Trp15 of the target set the character of this binding site: a large aromatic side chain on a helix, with Arg11 and Arg16 close by in sequence and Gly19 and Glu20 slightly further along. The surrounding surface combined greasy residues (Leu8, Ala12) with charged ones (Lys5, Glu7), and Trp112 contributed a second aromatic from a loop. The target was a DUF1491 domain-containing protein from Methyloligella, and the binder was a nanobody, a single antibody domain that reaches its target mainly through three loops, CDR1, CDR2 and CDR3. Every structure and every binding outcome described here was computed, and none should be taken as a laboratory result. Residues are numbered sequentially along each chain, not by an antibody scheme. Each mutant was built on the best design so far, called the template.

Target sequence: MTRLKSELWVRAYMWRLEGEGVPTVIVRRGNTEAGAIYILINRLDRTVRLFGPAPAGLAEAAGERSFVALFEGRFVPEIDANERLMREAEFDPDLWVVEAEDRAGRHFLEDWLADDAGF

Starting nanobody sequence: QVQLVESGGGLVQAGGSLRLSCAASGFTFPPVRMRWYRQAPGKEREWVAAIITIIDYIYYADSVKGRFTISRDNAKNTVYLQMNSLKPEDTAVYYCNVITIGDDFPEEQYWGQGTQVTVSA

A model of the two together, with the target as the first chain:
């Protein structure tokens, strides 16, 4: 297996953000091996940006996990992102949700974005 | 059976440099995170530098940014801390810390014995 297990990737992301002084929390634990990973960036103004796994046709490098921004990369009301995640979880109960809190809206996903994340 | 051996500490004048090494052996599962901590007498142990080996990400405490550099020799399971522009405030015992994660996913944490760094004014 050339891709990190989902839980390892989540732990690594949270450790990286810890090192940058950005609090994170696991909102929903998913499947440890291959669960899809969603990232919420909370600006602490009741809006969030949501990233999820890149579609298979958009993924670039073998063995790398890729993300795209949902909602065309906009910060949206938290309730809208949560409703979208509830629908995703109904379809895929194995998904992970990790939330980062940063007033500047930094996501730290540059190395894993598919293309330029649509915007 | 897991062993972490720090070396490279010593006495140095302010403004000087030291290179610490941590040789790691005996792990069943490869390290996923390797860190340096330090503890001055009468103070709490504090984090200094880290490398998240599974994503090749390096980060530092603000107090050492630009002066300290963490690196790794993947072939030898050895992590280094290059310490430049040393200050008396850097005087401490420096500890190597390693985290592994196994197949059943319990995280295990290991500490070395420490190496003394003393920076004279």
């Amino acid at each position: 297996m050339t891709r990190l297990k989902s839980e390892l990737w989540v732990r690594a992301y949270m450790w990286r953000l810890e090192g940058e002084g950005v609090p994170t929390v696991i909102v929903r634990r998913g499947n440890t091996e291959a669960g899809a990973i969603y990232i919420l960036i909370n600006r602490l103004d009741r809006t969030v940006r949501l990233f999820g796994p890149a579609p298979a046709g958009l993924a670039e490098a073998a063995g790398e996990r890729s993300f795209v921004a949902l909602f065309e990369g906009r910060f949206v009301p938290e309730i809208d992102a949560n409703e979208r995640l509830m629908r995703e979880a109904e379809f895929d109960p194995d998904l992970w949700v990790v939330e980062a809190e940063d007033r500047a809206g930094r996501h730290f996903l540059e190395d894993w974005l598919a293309d330029d994340a649509g915007f | 059976q897991v062993q972490l051996v720090e070396s490279g500490g010593g006495l140095v004048q302010a403004g000087g440099s030291l290179r610490l090494s941590c040789a790691a052996s005996g792990f069943t599962f490869p390290p996923v995170r390797m860190r340096w901590y330090r503890q001055a007498p009468g103070k709490e142990r504090e984090w200094v530098a880290a490398i998240i080996t599974i994503i090749d990400y390096i980060y530092y405490a603000d107090s050492v940014k630009g002066r300290f550099t963490i690196s790794r020799d993947n072939a030898k399971n050895t992590v280094y801390l290059q310490m430049n522009s040393l200050k008396p405030e850097d005087t401490a015992v420096y500890y190597c810390n390693v985290i592994t994660i196994g197949d059943d996913f319990p995280e295990e944490q290991y500490w070395g014995q420490g190496t003394q760094v003393t920076v004279s004014a």

Mutant 1: Ile99 to Leu

Incorporating Ile99 to Leu, in CDR3, was predicted to boost affinity, by a plain margin. The starting design had no reliable predicted pose, so its contacts could not be described. With Leu99 a pose emerged in which this side chain lay against target Trp15. Both residues are greasy and similar in size, so the gain probably reflected a better fit of shape against the aromatic ring. Leu99 was carried forward.

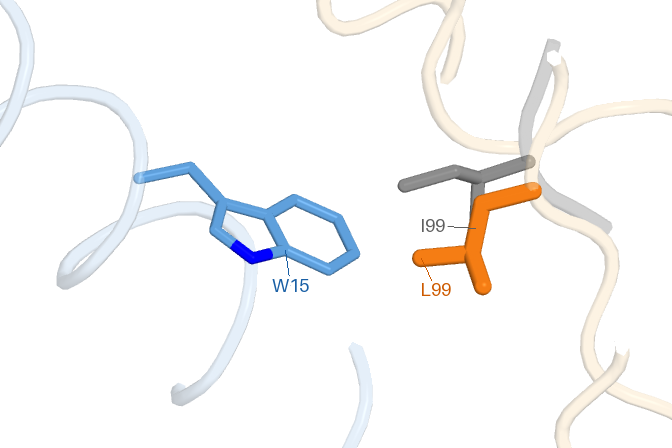
Ile99 to Leu beside target Trp15, with the old side chain in gray, the new one in orange and the target in blue. Here and below, any dashes link polar atoms that lie close in one sampled model; the text counts only contacts that most of the models share.

Mutant 2: Ile52 to Leu, Ile54 to Val, Glu107 to Asp

The predicted binding of this triple mutant fell far below that of the template. In the template, Ile52 (CDR2) touched target Ala12, Trp15 and Arg16, Ile54 (CDR2) touched Leu8 and Ala12, and Glu107 (CDR3) formed a salt bridge with Arg11. The mutant gave no dependable pose in which to look for these contacts. Asp keeps the negative charge of Glu but is shorter, so a weakened charge pair was one possible cause; the three mutations were not separated. The template stayed as it was.

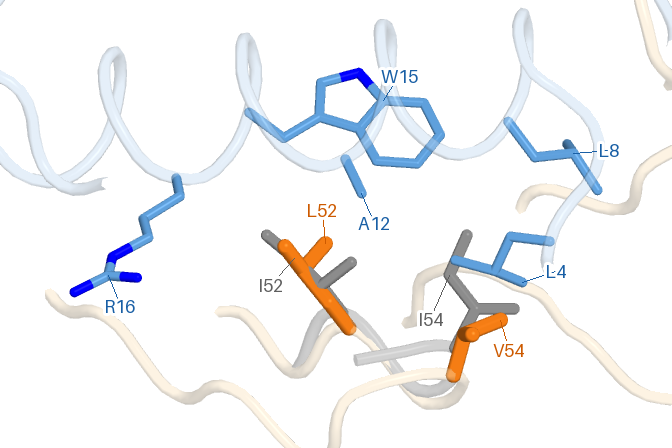
Ile52 to Leu and Ile54 to Val, laid onto the template's pose, near target Leu4, Leu8, Ala12, Trp15 and Arg16.

Mutant 3: Ile52 to Val, Tyr57 to Thr, Tyr59 to Arg

Against the template, this mutant lost heavily on predicted affinity. All three positions lie in CDR2. Besides the Ile52 contacts, the template had Tyr57 against target Arg16 with a hydrogen bond to Glu20, and Tyr59 against Trp15 and Gly19. None could be traced in the mutant, whose pose was unreliable. Arg59 would have brought positive charge near target Arg16, a plausible but unisolated source of trouble. The template was kept.

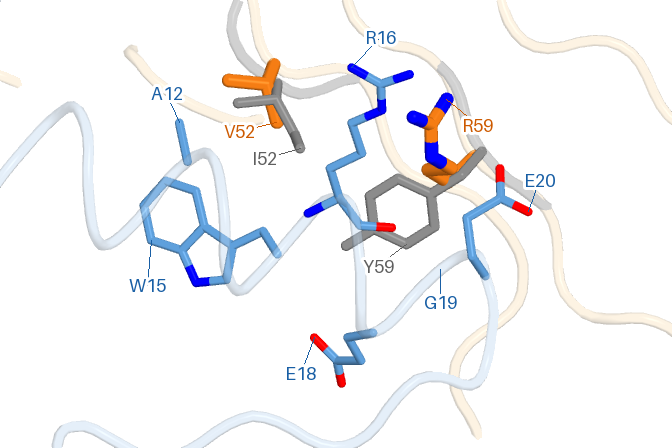
Ile52 to Val and Tyr59 to Arg, laid onto the template's pose, near target Ala12, Trp15, Arg16, Glu18, Gly19 and Glu20.

Mutant 4: Arg33 to Met

In terms of predicted binding, Arg33 to Met was a step backward from the template, plain but not drastic. Position 33, in CDR1, rested on target Trp15 before and after. Elsewhere, binder Ile101 gained contact with Arg11, while Arg35 lost its salt bridge with Glu18 and Trp47 moved off Gly19. The missing charge pair may have outweighed the new greasy contact. Arg33 was retained.

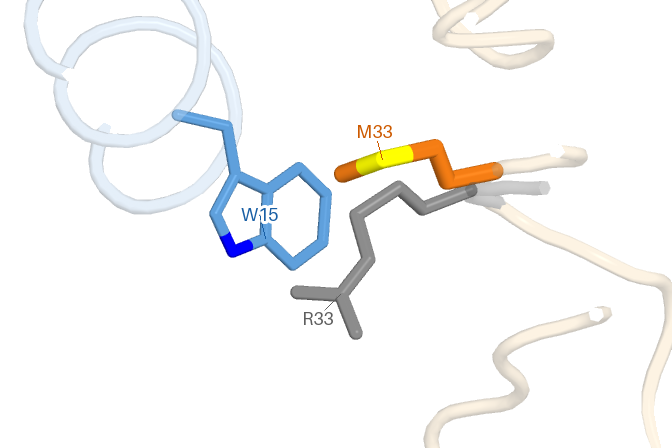
Arg33 to Met beside target Trp15.

Mutant 5: Ile58 to Thr, Tyr59 to Ile, Gln109 to Glu

For this mutant, predicted affinity held steady. Positions 58 (CDR2) and 109 (CDR3) had no steady contact with the target in either form. Ile59 kept to Gly19 but exchanged Trp15 for Arg16. Ile55 also reached Arg16, whereas Ile54 left Ala12 and Tyr57 lost its hydrogen bond to Glu20. These gains and losses may simply have balanced. With no improvement, none of the mutations was carried forward.

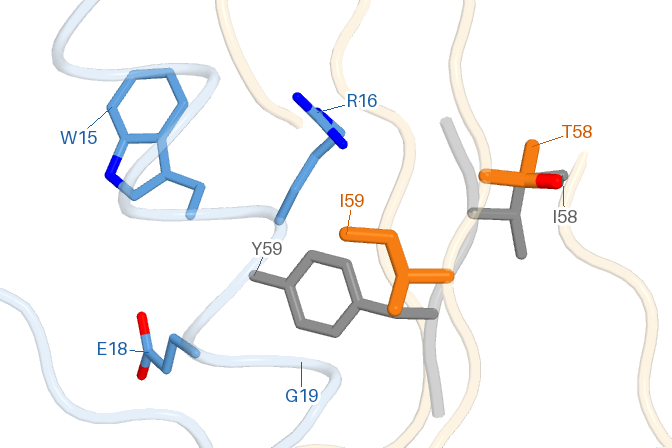
Tyr59 to Ile and Ile58 to Thr near target Trp15, Arg16, Glu18 and Gly19.

Mutant 6: Arg33 to Met, Tyr57 to Ala, Tyr59 to Ile

Here the call for the three mutations together was that binding was up, again a prediction and by a plain margin. Met33 stayed on target Trp15. Ala57 still touched Arg16 but gave up the hydrogen bond to Glu20, while Ile59 covered Arg16, Gly19 and Glu20. Ile55 reached Trp112, Ile101 reached Arg11, and Lys65 formed a salt bridge with Glu20. Arg35 again lost its bridge to Glu18, and the new charge pair may have compensated. Met33 alone had been unfavorable in the earlier template, so the benefit belonged to the combination. All three mutations were carried forward.

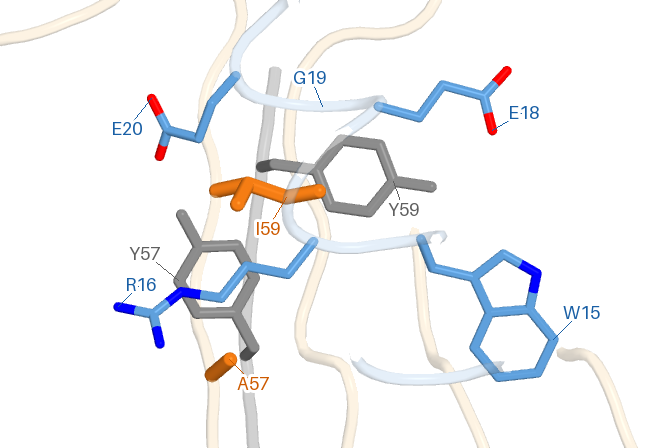
Tyr59 to Ile and Tyr57 to Ala near target Trp15, Arg16, Glu18, Gly19 and Glu20.

Mutant 7: Pro106 to Glu

Incorporating Pro106 to Glu, in CDR3, was predicted to boost affinity by a large margin. Residue 106 itself made no steady contact before or after. Its neighbor Phe105, however, now lay against target Lys5, and the backbone of Phe105 formed a hydrogen bond to Arg11. An added negative charge probably suited a region containing Lys5 and Arg11, even without direct contact. Glu106 joined the template.

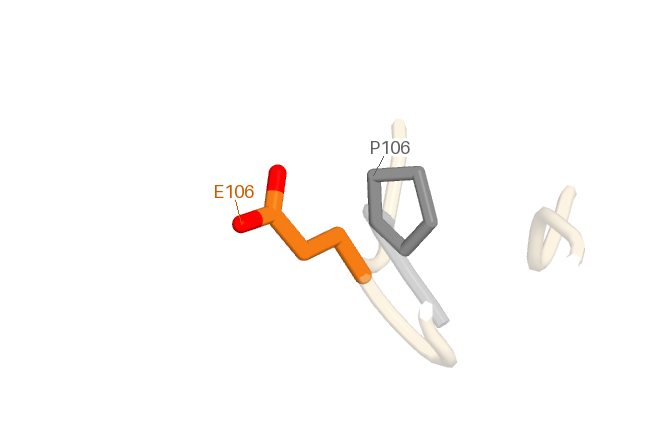
Pro106 to Glu, with no target residue close enough to be drawn.

Mutant 8: Met33 to Leu, Ile58 to Tyr, Asp103 to Ser

The predicted binding of this mutant was far poorer than the template's. Leu33 still rested on target Trp15, and position 103 (CDR3) had no steady contact in either form. Ile58 had made only marginal contact with Glu20, and Tyr58 made none that lasted. The clearest loss was at unmutated Ile59, which came away from Gly19 and Glu20. The bulkier Tyr58 nearby may have disturbed it, though the mutations were not tested apart. The template was unchanged.

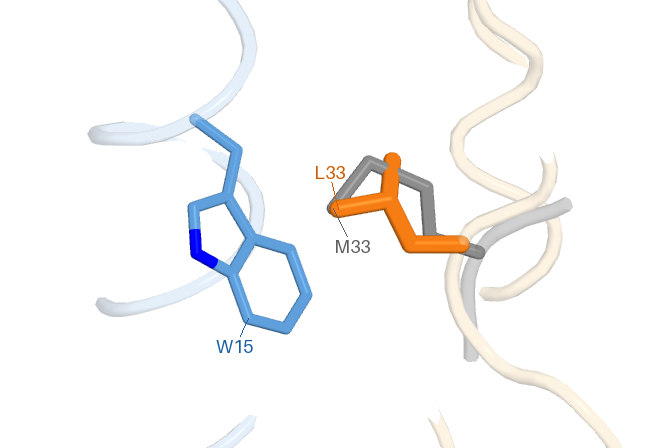
Met33 to Leu beside target Trp15.

Mutant 9: Met33 to Gly, Ile58 to Thr, Phe105 to Tyr

Against the template, this mutant lost on predicted affinity by a wide margin. Met33 had covered target Trp15, and Phe105 had lain against Lys5, Glu7, Leu8 and Thr32 while its backbone bonded to Arg11. No trustworthy pose remained to show what became of these contacts. Glycine has no side chain to offer Trp15, which may have contributed, but the fault could not be assigned to one mutation. The template was retained.

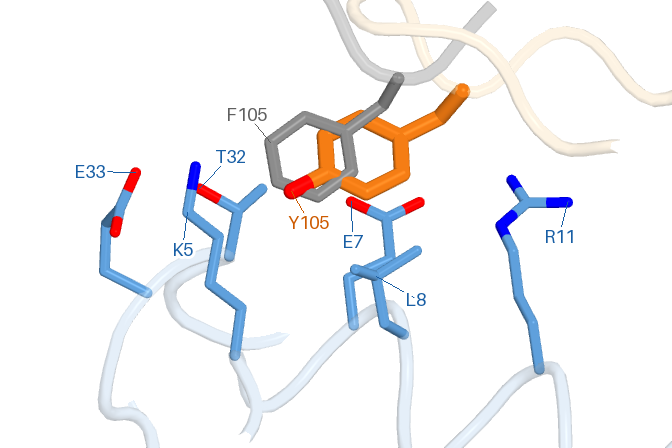
Phe105 to Tyr near target Lys5, Glu7, Leu8, Arg11, Thr32 and Glu33.

Mutant 10: Met33 to Gly, Ile52 to Leu, Phe105 to Ser

In terms of predicted binding, this combination was a large step backward from the template. It altered one contact residue in each of the three loops: Met33 on target Trp15, Ile52 on Ala12, Trp15 and Arg16, and Phe105 on its patch around Lys5 and Leu8. The pose became uncertain. Ser105 is small and polar, so a loss of greasy surface was a likely factor, shared with Gly33. Nothing was carried forward.

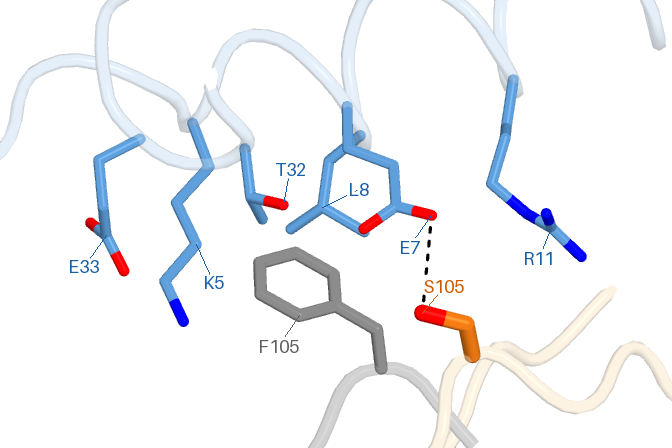
Phe105 to Ser near target Lys5, Glu7, Leu8, Arg11, Thr32 and Glu33.

Mutant 11: Ile52 to Tyr

For the Ile52 to Tyr mutant, predicted affinity declined sharply. This was a single mutation, so the effect belonged to position 52. Ile52 had sat against target Ala12, Trp15 and Arg16; with Tyr, no firm pose was found. Tyr is larger and carries a polar hydroxyl, and the space beside Ala12 and Trp15 was probably too tight for it. Ile52 was kept.

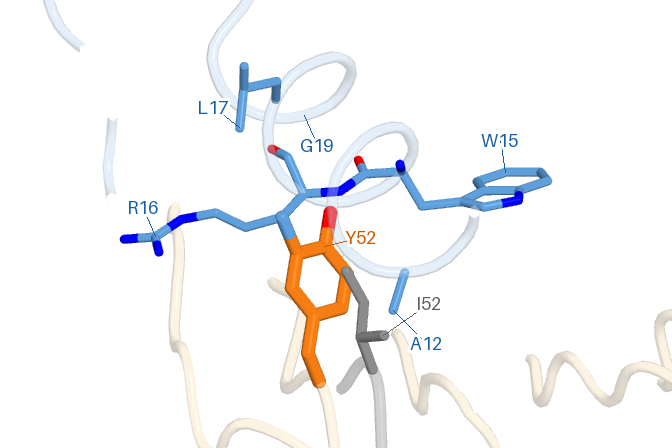
Ile52 to Tyr near target Ala12, Trp15, Arg16, Leu17 and Gly19.

Mutant 12: Gln109 to Glu

Here the call for Gln109 to Glu was that predicted binding was down, and by a large margin. Gln109 had no steady contact with the target, yet the mutant lost its well-defined pose. The contacts therefore did not explain the result. The same mutation had been part of a neutral combination in an earlier template, before Glu106 was present; one more negative charge beside Glu106, Glu107 and Glu108 may have been too many. Gln109 stayed.

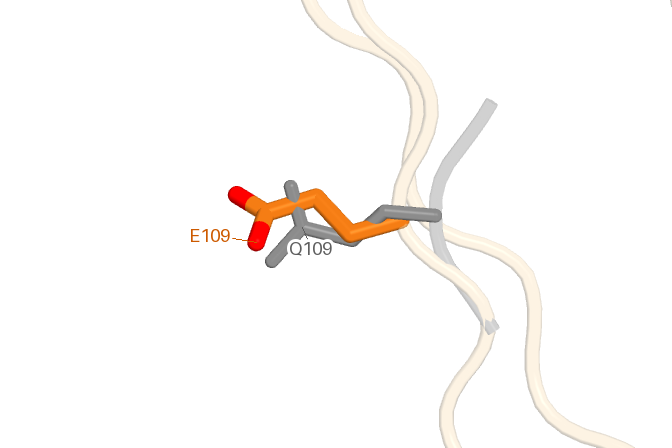
Gln109 to Glu, with no target residue close enough to be drawn.

Mutant 13: Met33 to Leu, Ile59 to Leu, Leu99 to Arg

Incorporating these three mutations was predicted to reduce affinity greatly. Leu33 and Arg99 both still touched target Trp15. Leu59 kept Arg16 and Glu20 but lost Gly19, and Ala57 came away from Arg16. Arg99 put a positive charge into a site already holding Arg11 and Arg16, a likely but unisolated penalty. The template was unchanged.

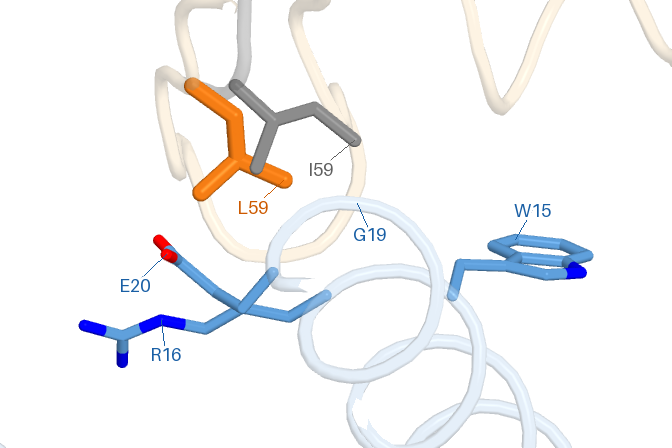
Ile59 to Leu near target Trp15, Arg16, Gly19 and Glu20.

Mutant 14: Phe29 to Tyr, Met33 to Arg, Glu106 to Pro

The predicted binding of this mutant fell far short of the template's. Arg33 still lay on target Trp15, and binder Arg35 and Trp47 recovered their contacts with Glu18 and Gly19. Positions 29 (CDR1) and 106 had no steady contact in either form. The recovered contacts evidently did not offset the cost, which may have come partly from removing the negative charge of Glu106. None of the mutations was adopted.

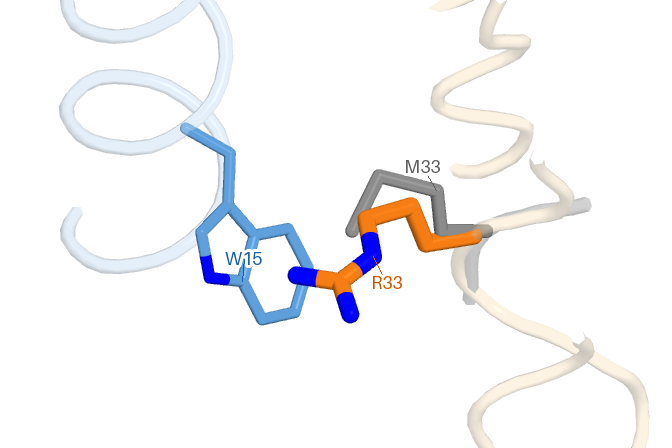
Met33 to Arg beside target Trp15.

Mutant 15: Glu108 to Tyr

Against the template, Glu108 to Tyr tied on predicted affinity. Neither side chain made steady contact with the target, so replacing a charge with an aromatic ring at this CDR3 position probably altered little that mattered to the interface. Glu108 was kept.

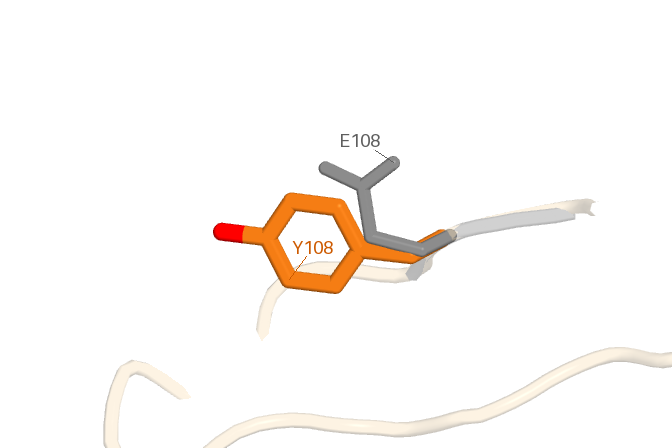
Glu108 to Tyr, with no target residue close enough to be drawn.

Mutant 16: Met33 to Ile

In terms of predicted binding, Met33 to Ile was a plain step backward from the template. Both side chains touched target Trp15, so the listed contacts did not separate them. Ile is shorter and branched, and probably covered the broad ring less well than the longer Met. Met33 was kept.

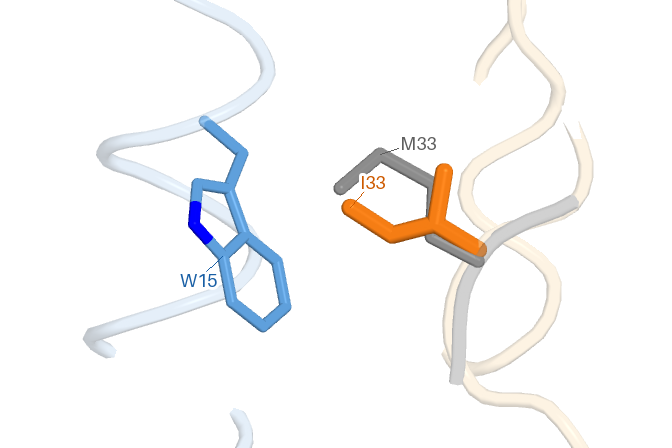
Met33 to Ile beside target Trp15.

Mutant 17: Ile55 to Ser, Ile59 to Pro, Glu107 to Trp

For this mutant, predicted affinity declined steeply. Ile55 had touched target Ala12 and Trp112, Ile59 had covered Arg16, Gly19 and Glu20, and Glu107 had held its salt bridge with Arg11. The mutant had no credible pose. Trp107 cannot supply the negative charge that paired with Arg11, one likely contributor among three. The template remained the best design.

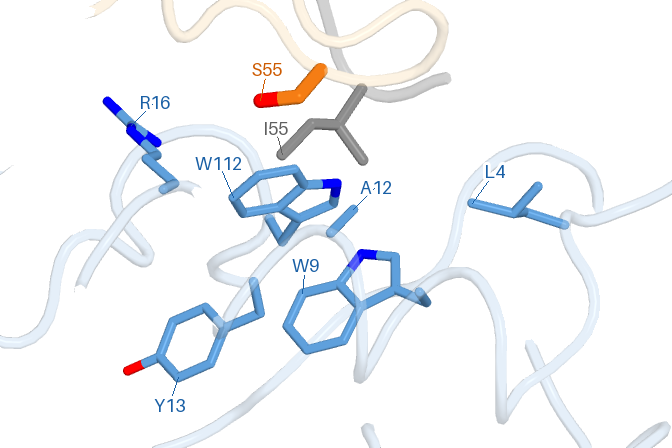
Ile55 to Ser, laid onto the template's pose, near target Leu4, Trp9, Ala12, Tyr13, Arg16 and Trp112.

The final design

The best design was the one reached with Pro106 to Glu. It differed from the start by Arg33 to Met, Tyr57 to Ala, Tyr59 to Ile, Ile99 to Leu and Pro106 to Glu, and was predicted to bind far better than the starting nanobody.

Final nanobody sequence: QVQLVESGGGLVQAGGSLRLSCAASGFTFPPVMMRWYRQAPGKEREWVAAIITIIDAIIYADSVKGRFTISRDNAKNTVYLQMNSLKPEDTAVYYCNVLTIGDDFEEEQYWGQGTQVTVSA

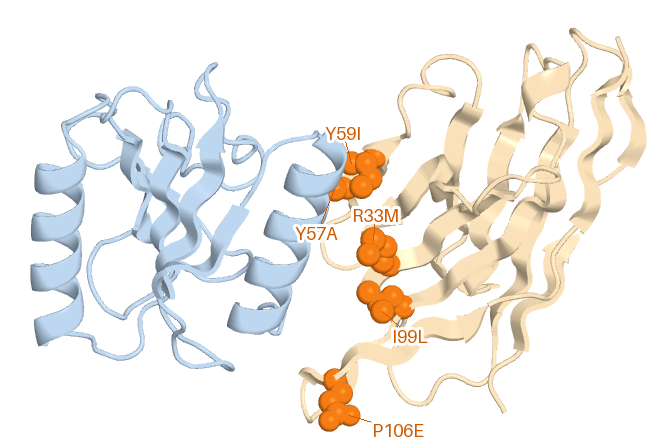
The whole final complex, with the target in pale blue, the binder in pale orange and the side chains that differ from the start as orange spheres.

What this target wants from a binder

The predictions favored a greasy surface gathered around target Trp15, supplied by Val32, Met33, Ile52, Leu99 and Ile101. Leu99 was preferred to Ile. Met33 was preferred to Ile in the final setting, but its value depended on context, since it had been worse than Arg before CDR2 changed. Ile52 should be kept: Tyr alone was highly unfavorable, and Leu and Val appeared only in failed combinations.

Alongside this core, Ile54 and Ile55 covered Leu4, Leu8, Ala12 and Trp112, while Ile59 covered Arg16, Gly19 and Glu20. Small Ala57 was acceptable beside Ile59. Phe105 offered an aromatic face to Lys5 and Leu8; Tyr and Ser there failed only in company with Gly33, so their own effects remain open.

Charge mattered at the edge. Glu107 paired with Arg11, and Glu106 was strongly favored over Pro without touching the target. More acid was not always better, as Glu109 showed in the final setting, whereas position 108 tolerated Tyr. The predictions advise against a bulky ring at position 52, and more tentatively against Gly at 33, Arg at 99 and the loss of Glu107, which were tested only alongside other mutations.